The starting design was a 74-residue minibinder that laid its first helix across an archaeal YkgJ family cysteine cluster protein.

Target: MSISPSITNSCKGCTARCCRGLAVVLTIPEAKRMVKELGLAPEDFLEFTANVNSRETPHYPLLVQRQGTVEEYFIVLKRKRGVDCVFLQDDLACGIYPNRPHVCRLYPFDLGGKNVKKHALCPVKFEREEGTEKVAEQLRRELLEHGRLAREWHGKFGNEAPDIKRFGEYFGD

Starting design: MKLKDLSIDQLYFLRTYISLYFSFGGPSEEDQSFEEQIEELKKDPEKVLEDLKEWFKDEIDDEDFEKIEELLNS

Here is the predicted structure of the unmutated complex.
Amino acid sequence: MSISPSITNSCKGCTARCCRGLAVVLTIPEAKRMVKELGLAPEDFLEFTANVNSRETPHYPLLVQRQGTVEEYFIVLKRKRGVDCVFLQDDLACGIYPNRPHVCRLYPFDLGGKNVKKHALCPVKFEREEGTEKVAEQLRRELLEHGRLAREWHGKFGNEAPDIKRFGEYFGD
Amino acid sequence: MKLKDLSIDQLYFLRTYISLYFSFGGPSEEDQSFEEQIEELKKDPEKVLEDLKEWFKDEIDDEDFEKIEELLNS
Repeated sequence: MSISPSITNSCKGCTARCCRGLAVVLTIPEAKRMVKELGLAPEDFLEFTANVNSRETPHYPLLVQRQGTVEEYFIVLKRKRGVDCVFLQDDLACGIYPNRPHVCRLYPFDLGGKNVKKHALCPVKFEREEGTEKVAEQLRRELLEHGRLAREWHGKFGNEAPDIKRFGEYFGD
Repeated sequence: MKLKDLSIDQLYFLRTYISLYFSFGGPSEEDQSFEEQIEELKKDPEKVLEDLKEWFKDEIDDEDFEKIEELLNS
């Protein structure tokens, strides 16, 4: 049935609470990898947004210094019909399950893969599995690279609000 | 000293630290801004600076370290 034992509460057959209510935030390395692996144009499944639920938002934005403050923009999966992840299918399964973003593979655990998030929407009766820690370790490495790539981006484009077409042009193919 | 006085590199050193720090059981405050999270780091600036030196050893220079130290102690 399942090839990945890292998710004891299989997303197959669940009510898809996180796919319907949360922003799915990606690092720059992850967004680049997904564009390549899925063979989709970035603008078909990604967007930048400043509007994420802070309660469940992973903390790896692109920063914009503007008007004396620092604003945060996040790379997220697009939504359809207002709130649903673009990849959520009618049977509530994930259309890209083997290629899910790190946060989807870690949820409801924090970025370290050790503790359930304070306000997780998923049932809290998860036990951590060996695969969960490997995902968390990869995300930690990608977070450092995300910062490096984001600084590279700012060197090219300055402190402008980012957009997905420019992302695709700069980081694409 | 304010966040706006930091370079983008310095901001990213701190922002990456915050992402890792709060992920490992740091205070979880709903609707915390980047500035509010910096205020939390000011409670133990020596620890933050030590960690930044370790994590960004090959990237953070003396000027970056001094500016971040100044911010955290402000």

The binder's Ile8, Leu11 and Tyr12 met the target's strands around Leu63, while Thr16, Leu20 and Phe24 followed a target helix bearing Arg140, Leu143 and Leu144. All structures and effects on binding described here were computed and have not been tested experimentally.

## Step 1: S23N/E35S

The binder's Ser23, in helix 1, rested on target Leu111; Glu35, in helix 2, had no steady contact. The variant was predicted to bind about as well as the starting design, which remained the current lead. Asn23 kept Leu111 and added a backbone hydrogen bond with target Gly112, to no evident benefit.

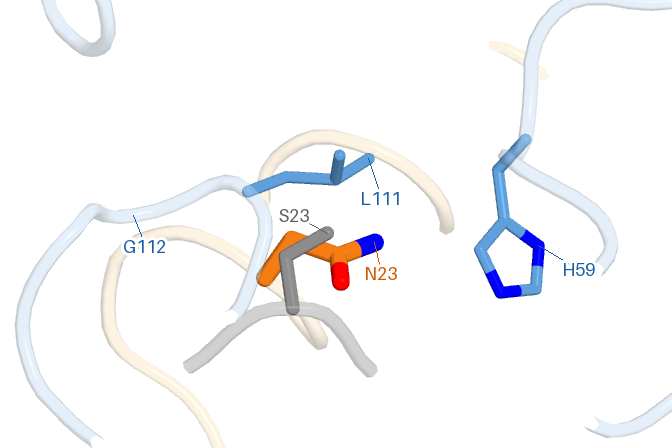
S23N near target His59, Leu111 and Gly112, with the old side chain gray, the new one orange and target residues blue. Only one of the repeated predictions is pictured each time, with dashes for its possible hydrogen bonds; some don't hold up in repeat predictions, and the text doesn't count them.

## Step 2: K4A/F34E

Lys4, in a binder loop, touched target Gly68, and Phe34, in helix 2, grazed target Glu72. Predicted binding came out weaker than for the current lead. Ala4 lost its contact, and Glu34 placed a negative charge near Glu72, suggesting repulsion, though either change could have been responsible.

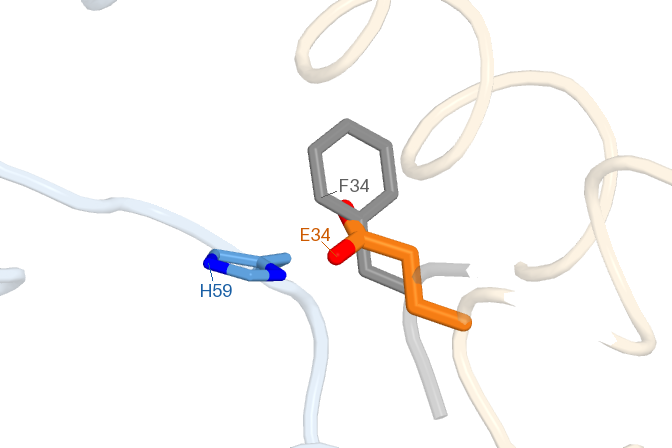
F34E near target His59, with the old binder laid onto the new pose.

## Step 3: I8F/Q37I

Ile8, in helix 1, lay against target Leu63 and His154; Gln37, in helix 2, brushed target His59. The changes reduced predicted binding. Ile37 packed against His59, while Phe8 traded Leu63 for target Val64 and Arg151. The pose shifted and binder Leu11 left target Val70, perhaps because the ring was too bulky.

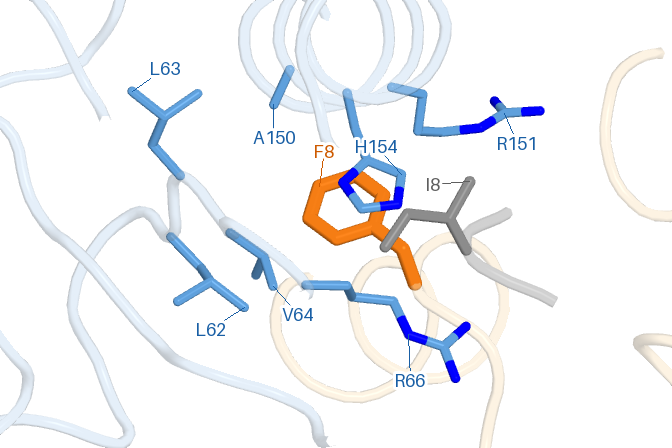
I8F among target Leu63, Val64, Arg151 and His154.

## Step 4: I8M/D31E

Ile8 was changed again, along with the binder's loop residue Asp31, which skimmed target Ser54. This variant was expected to bind about as well as the current lead, which was retained. Met8 kept target Leu63 and His154 and reached Gln65, suggesting that a flexible hydrophobic chain could fit. Glu31 stayed peripheral.

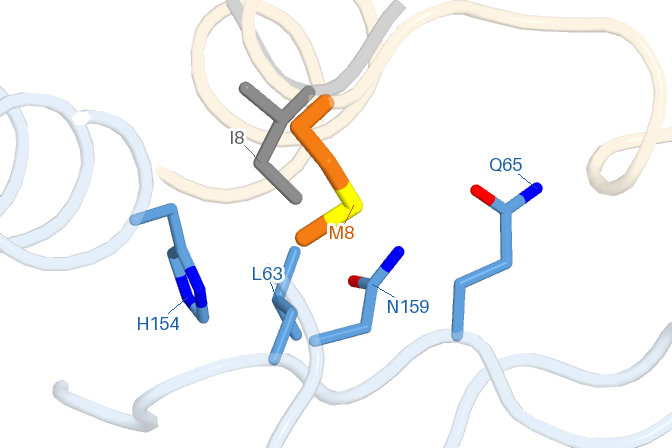
I8M beside target Leu63, Gln65 and His154.

## Step 5: R15L/E59K

Arg15, in helix 1, hydrogen-bonded to target His59, lay on Pro61 and formed a salt bridge with Glu72. The binder's loop residue Glu59 paired with target Arg148 and Arg151. Predicted binding came out far weaker, and no reliable pose emerged. Leucine could not bond to Glu72, and lysine would face positive arginines; either might have disrupted the complex.

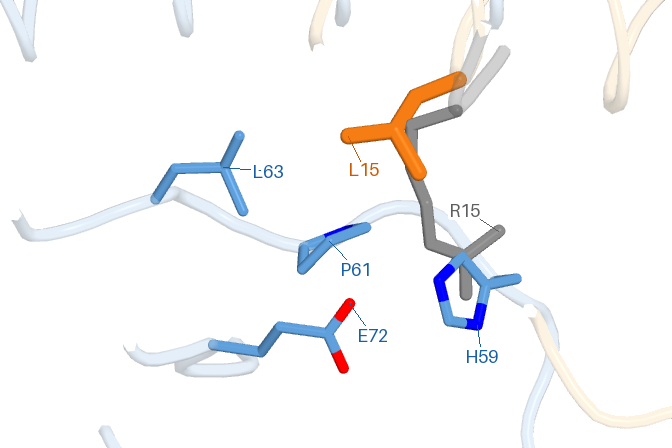
R15L with target His59, Pro61, Leu63 and Glu72.

## Step 6: I8V/L20M

In helix 1, Ile8 touched target Leu63 and His154, and Leu20 touched target Arg140 and Leu143. The pair lowered predicted binding. Val8 retained only His154. Met20 additionally reached target Leu144, but binder Phe24 left target Gly112 and binder Glu59 lost its bridge to Arg148. These losses may have outweighed the gains.

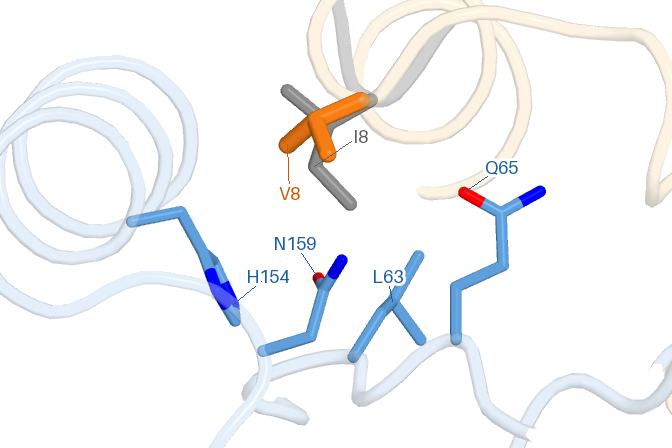
I8V near target Leu63, Gln65 and His154.

## Step 7: L20E/E59F

The binder's Leu20 covered target Arg140 and Leu143, while Glu59 bridged target Arg148 and Arg151. The variant was predicted to bind far worse and could not be placed with confidence. Glu20 would press a charge against Leu143, and Phe59 could not form salt bridges, so both were plausible causes.

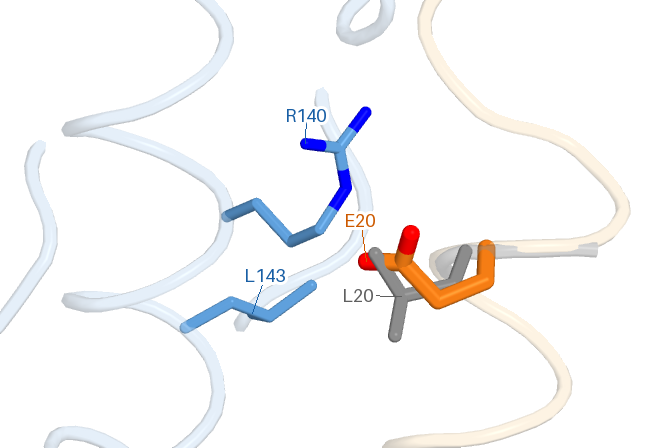
L20E near target Arg140 and Leu143, with the variant laid onto the earlier pose.

## Step 8: L11M/F34S

Leu11, in helix 1, packed against target Gln65 and Val70, and Phe34 lay at the fringe near target Glu72. Computed binding came out weaker than for the current lead. Met11 held only Val70, and Ser34 remained marginal. Branched leucine may have fitted the strand surface better, although the loss of Phe34 could also have mattered.

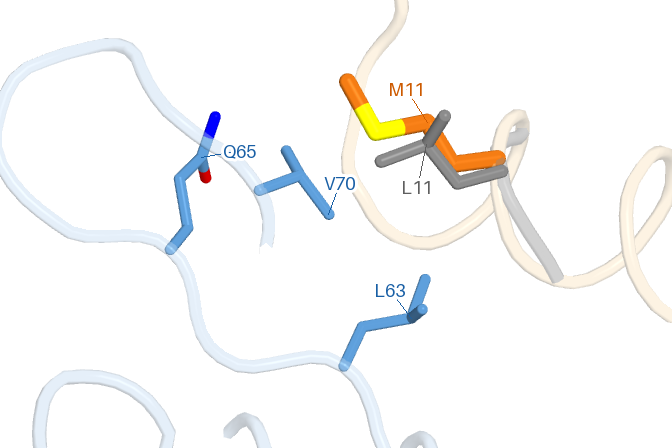
L11M beside target Leu63, Gln65 and Val70.

## Step 9: R15Y/S33D

The binder's Arg15 engaged target His59, Pro61 and Glu72; Ser33, in a loop, had no lasting partner. The changes strengthened predicted binding, and the variant became the current lead. In a shifted pose, Tyr15 packed against those same residues plus Leu63 and hydrogen-bonded to Glu72. Its ring probably covered the nonpolar surface better while its hydroxyl preserved a polar link. Asp33 only brushed target Ser54, Arg55 and His59.

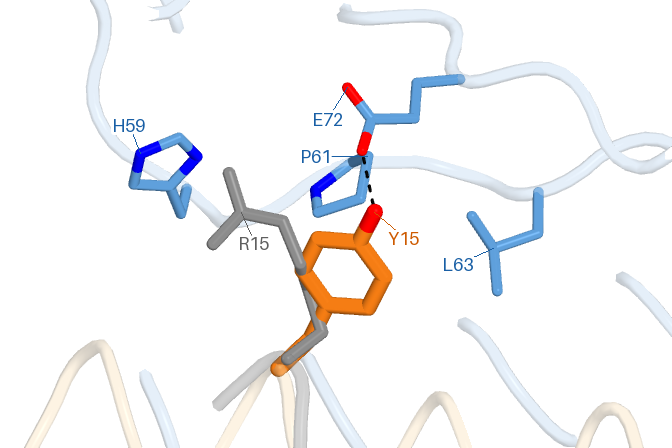
R15Y among target His59, Pro61, Leu63 and Glu72.

## Step 10: I8V/T16I

In helix 1, Ile8 now touched target Gln65, Val70 and His154, and Thr16 touched target Leu144. The variant was predicted to bind better and took over as the current lead. Val8 met Leu63, Gln65 and His154, while Ile16 spread across target Leu143, Leu144 and Gly147. Replacing a hydroxyl with hydrocarbon likely suited those leucines. Valine had also appeared in the weaker prediction of step 6, so it was either incidental or dependent on context.

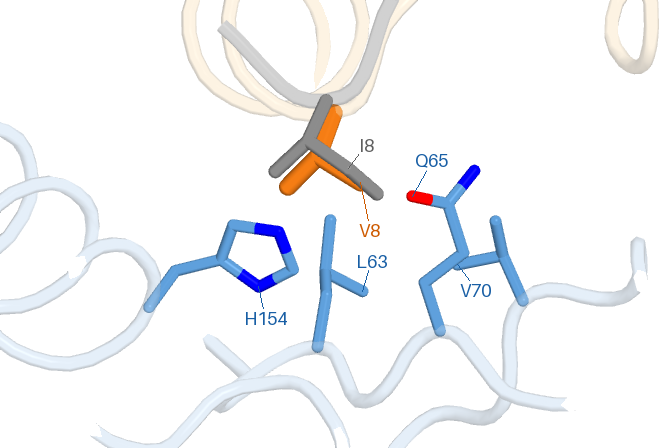
I8V near target Leu63, Gln65, Val70 and His154.

## Step 11: Y15R/I18V

Tyr15 spanned target His59, Pro61, Leu63 and Glu72, and its helix 1 neighbor Ile18 grazed His59. Predicted binding came out weaker than for the current lead. Arg15 regained the Glu72 salt bridge but packed only on Pro61, and Val18 lost touch with the target. Together with step 9, this suggested that aromatic coverage was worth more here than charge pairing.

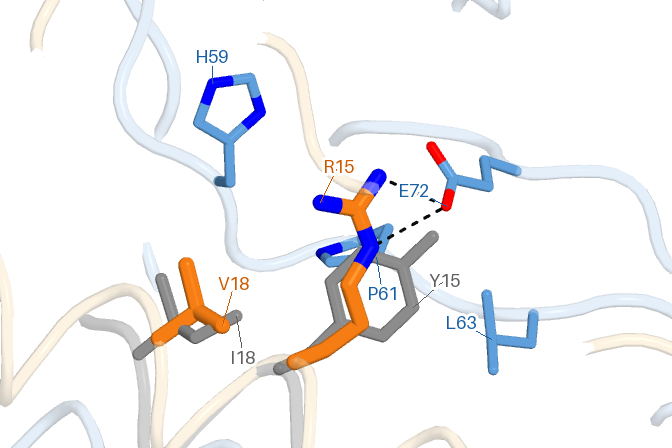
Y15R/I18V beside target His59, Pro61, Leu63 and Glu72.

## Step 12: V8E/E59Q

The binder's Val8 sat against target Leu63, Gln65 and His154, and Glu59 still paired with target Arg148 and Arg151. The changes sharply reduced predicted binding, leaving no dependable pose. Glu8 would bring charge into a site that had held hydrophobic residues, while Gln59 would keep glutamate's shape without its charge. Either could explain the loss.

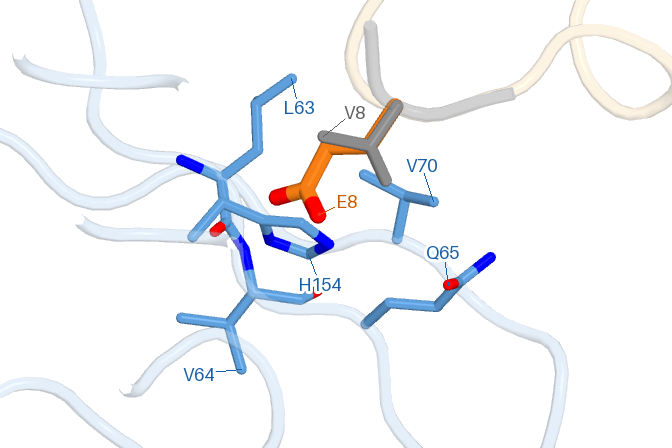
V8E near target Leu63, Gln65 and His154, with the variant laid onto the earlier pose.

## Step 13: S19A/D51E

Ser19, in helix 1, touched target Leu143 and hydrogen-bonded to the backbone of target His59; Asp51, in helix 3, had no steady contact. The variant was expected to bind better and became the current lead. Ala19 kept Leu143 but gave up the hydrogen bond, and Glu51 found no partner. The contacts did not explain the gain, though alanine's preference for helices may have helped.

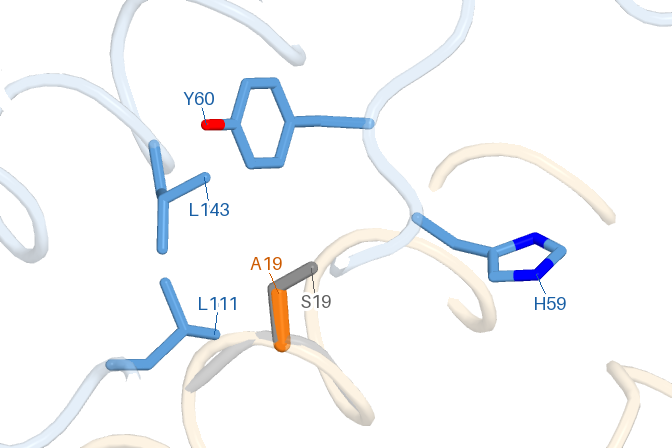
S19A among target His59, Tyr60, Leu111 and Leu143.

## Step 14: Q37L/E69K

The binder's Gln37 lay just within reach of target His59, and Glu69, in helix 4, made no regular contact. Predicted binding came out about equal to that of the current lead, which was kept. Leu37 settled against His59, but binder Glu29 lost a salt bridge with target Lys117, possibly offsetting the added packing. Lys69 had no partner.

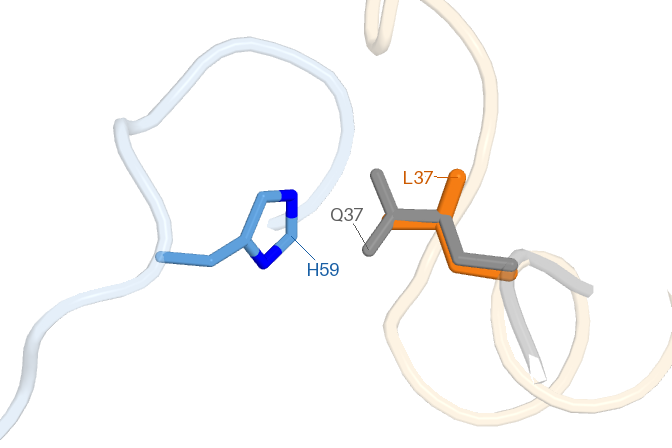
Q37L beside target His59.

## Step 15: Y12F/F13L

Tyr12, in helix 1, packed against target Leu62, Leu63, Ala150 and Arg151 and hydrogen-bonded to the Leu63 backbone. Binder Phe13 lay on Arg151. The changes greatly reduced predicted binding. Phe12 kept the packing and added target His154 but lacked the bonding hydroxyl, while Leu13 scarcely reached Arg151. Losing the hydrogen bond, the ring against arginine, or both probably accounted for the drop.

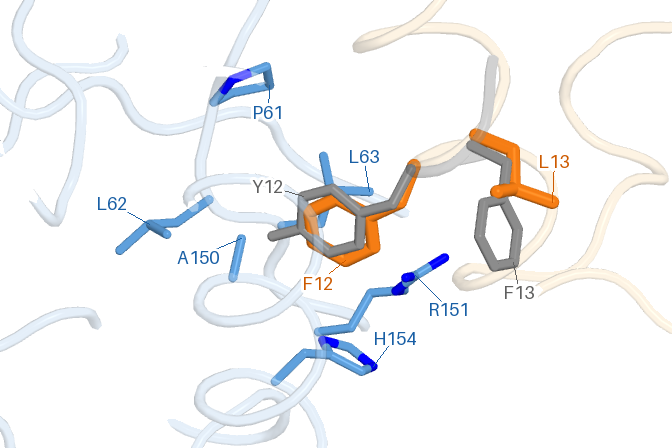
Y12F/F13L among target Leu62, Leu63, Ala150, Arg151 and His154.

## What the target favored

The best design came from step 13. It carried I8V/R15Y/T16I/S19A/S33D/D51E and was predicted to bind far better than the start.

Final design: MKLKDLSVDQLYFLYIYIALYFSFGGPSEEDQDFEEQIEELKKDPEKVLEELKEWFKDEIDDEDFEKIEELLNS

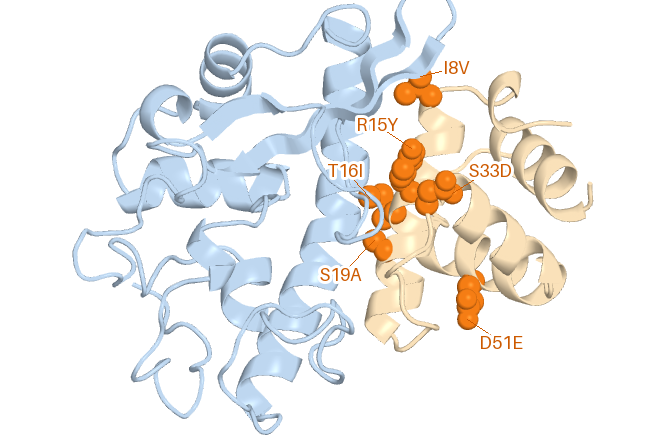
The whole final complex, with the target pale blue, the binder pale orange and side chains that differ from the start as orange spheres.

The predictions favored an interface carried by helix 1, with aromatic residues at its center: Tyr12 bonding to the target's Leu63 backbone, Phe13 against Arg151, and Tyr15 covering Pro61 while bonding to Glu72. Around them, they favored moderate aliphatic side chains at binder positions 8 and 11 facing the target's strands, and Ile16, a small Ala19 and Leu20 against target Leu143.

Acidic residues bordered this core. Binder Glu59 paired with target Arg148 and Arg151, and every variant that replaced it lost a reliable pose. In the final model, binder Glu29, Asp31, Asp33 and Glu36 also formed salt bridges with the target's basic loop residues Arg55, Lys117 and Lys118.

The predictions argued against charge at binder positions 8 and 20, a bulky ring at 8, an acid near target Glu72, and removing the charge at 59 or trimming the aromatics at 12 and 13. Because the changes came in pairs, each of these preferences remained an inference.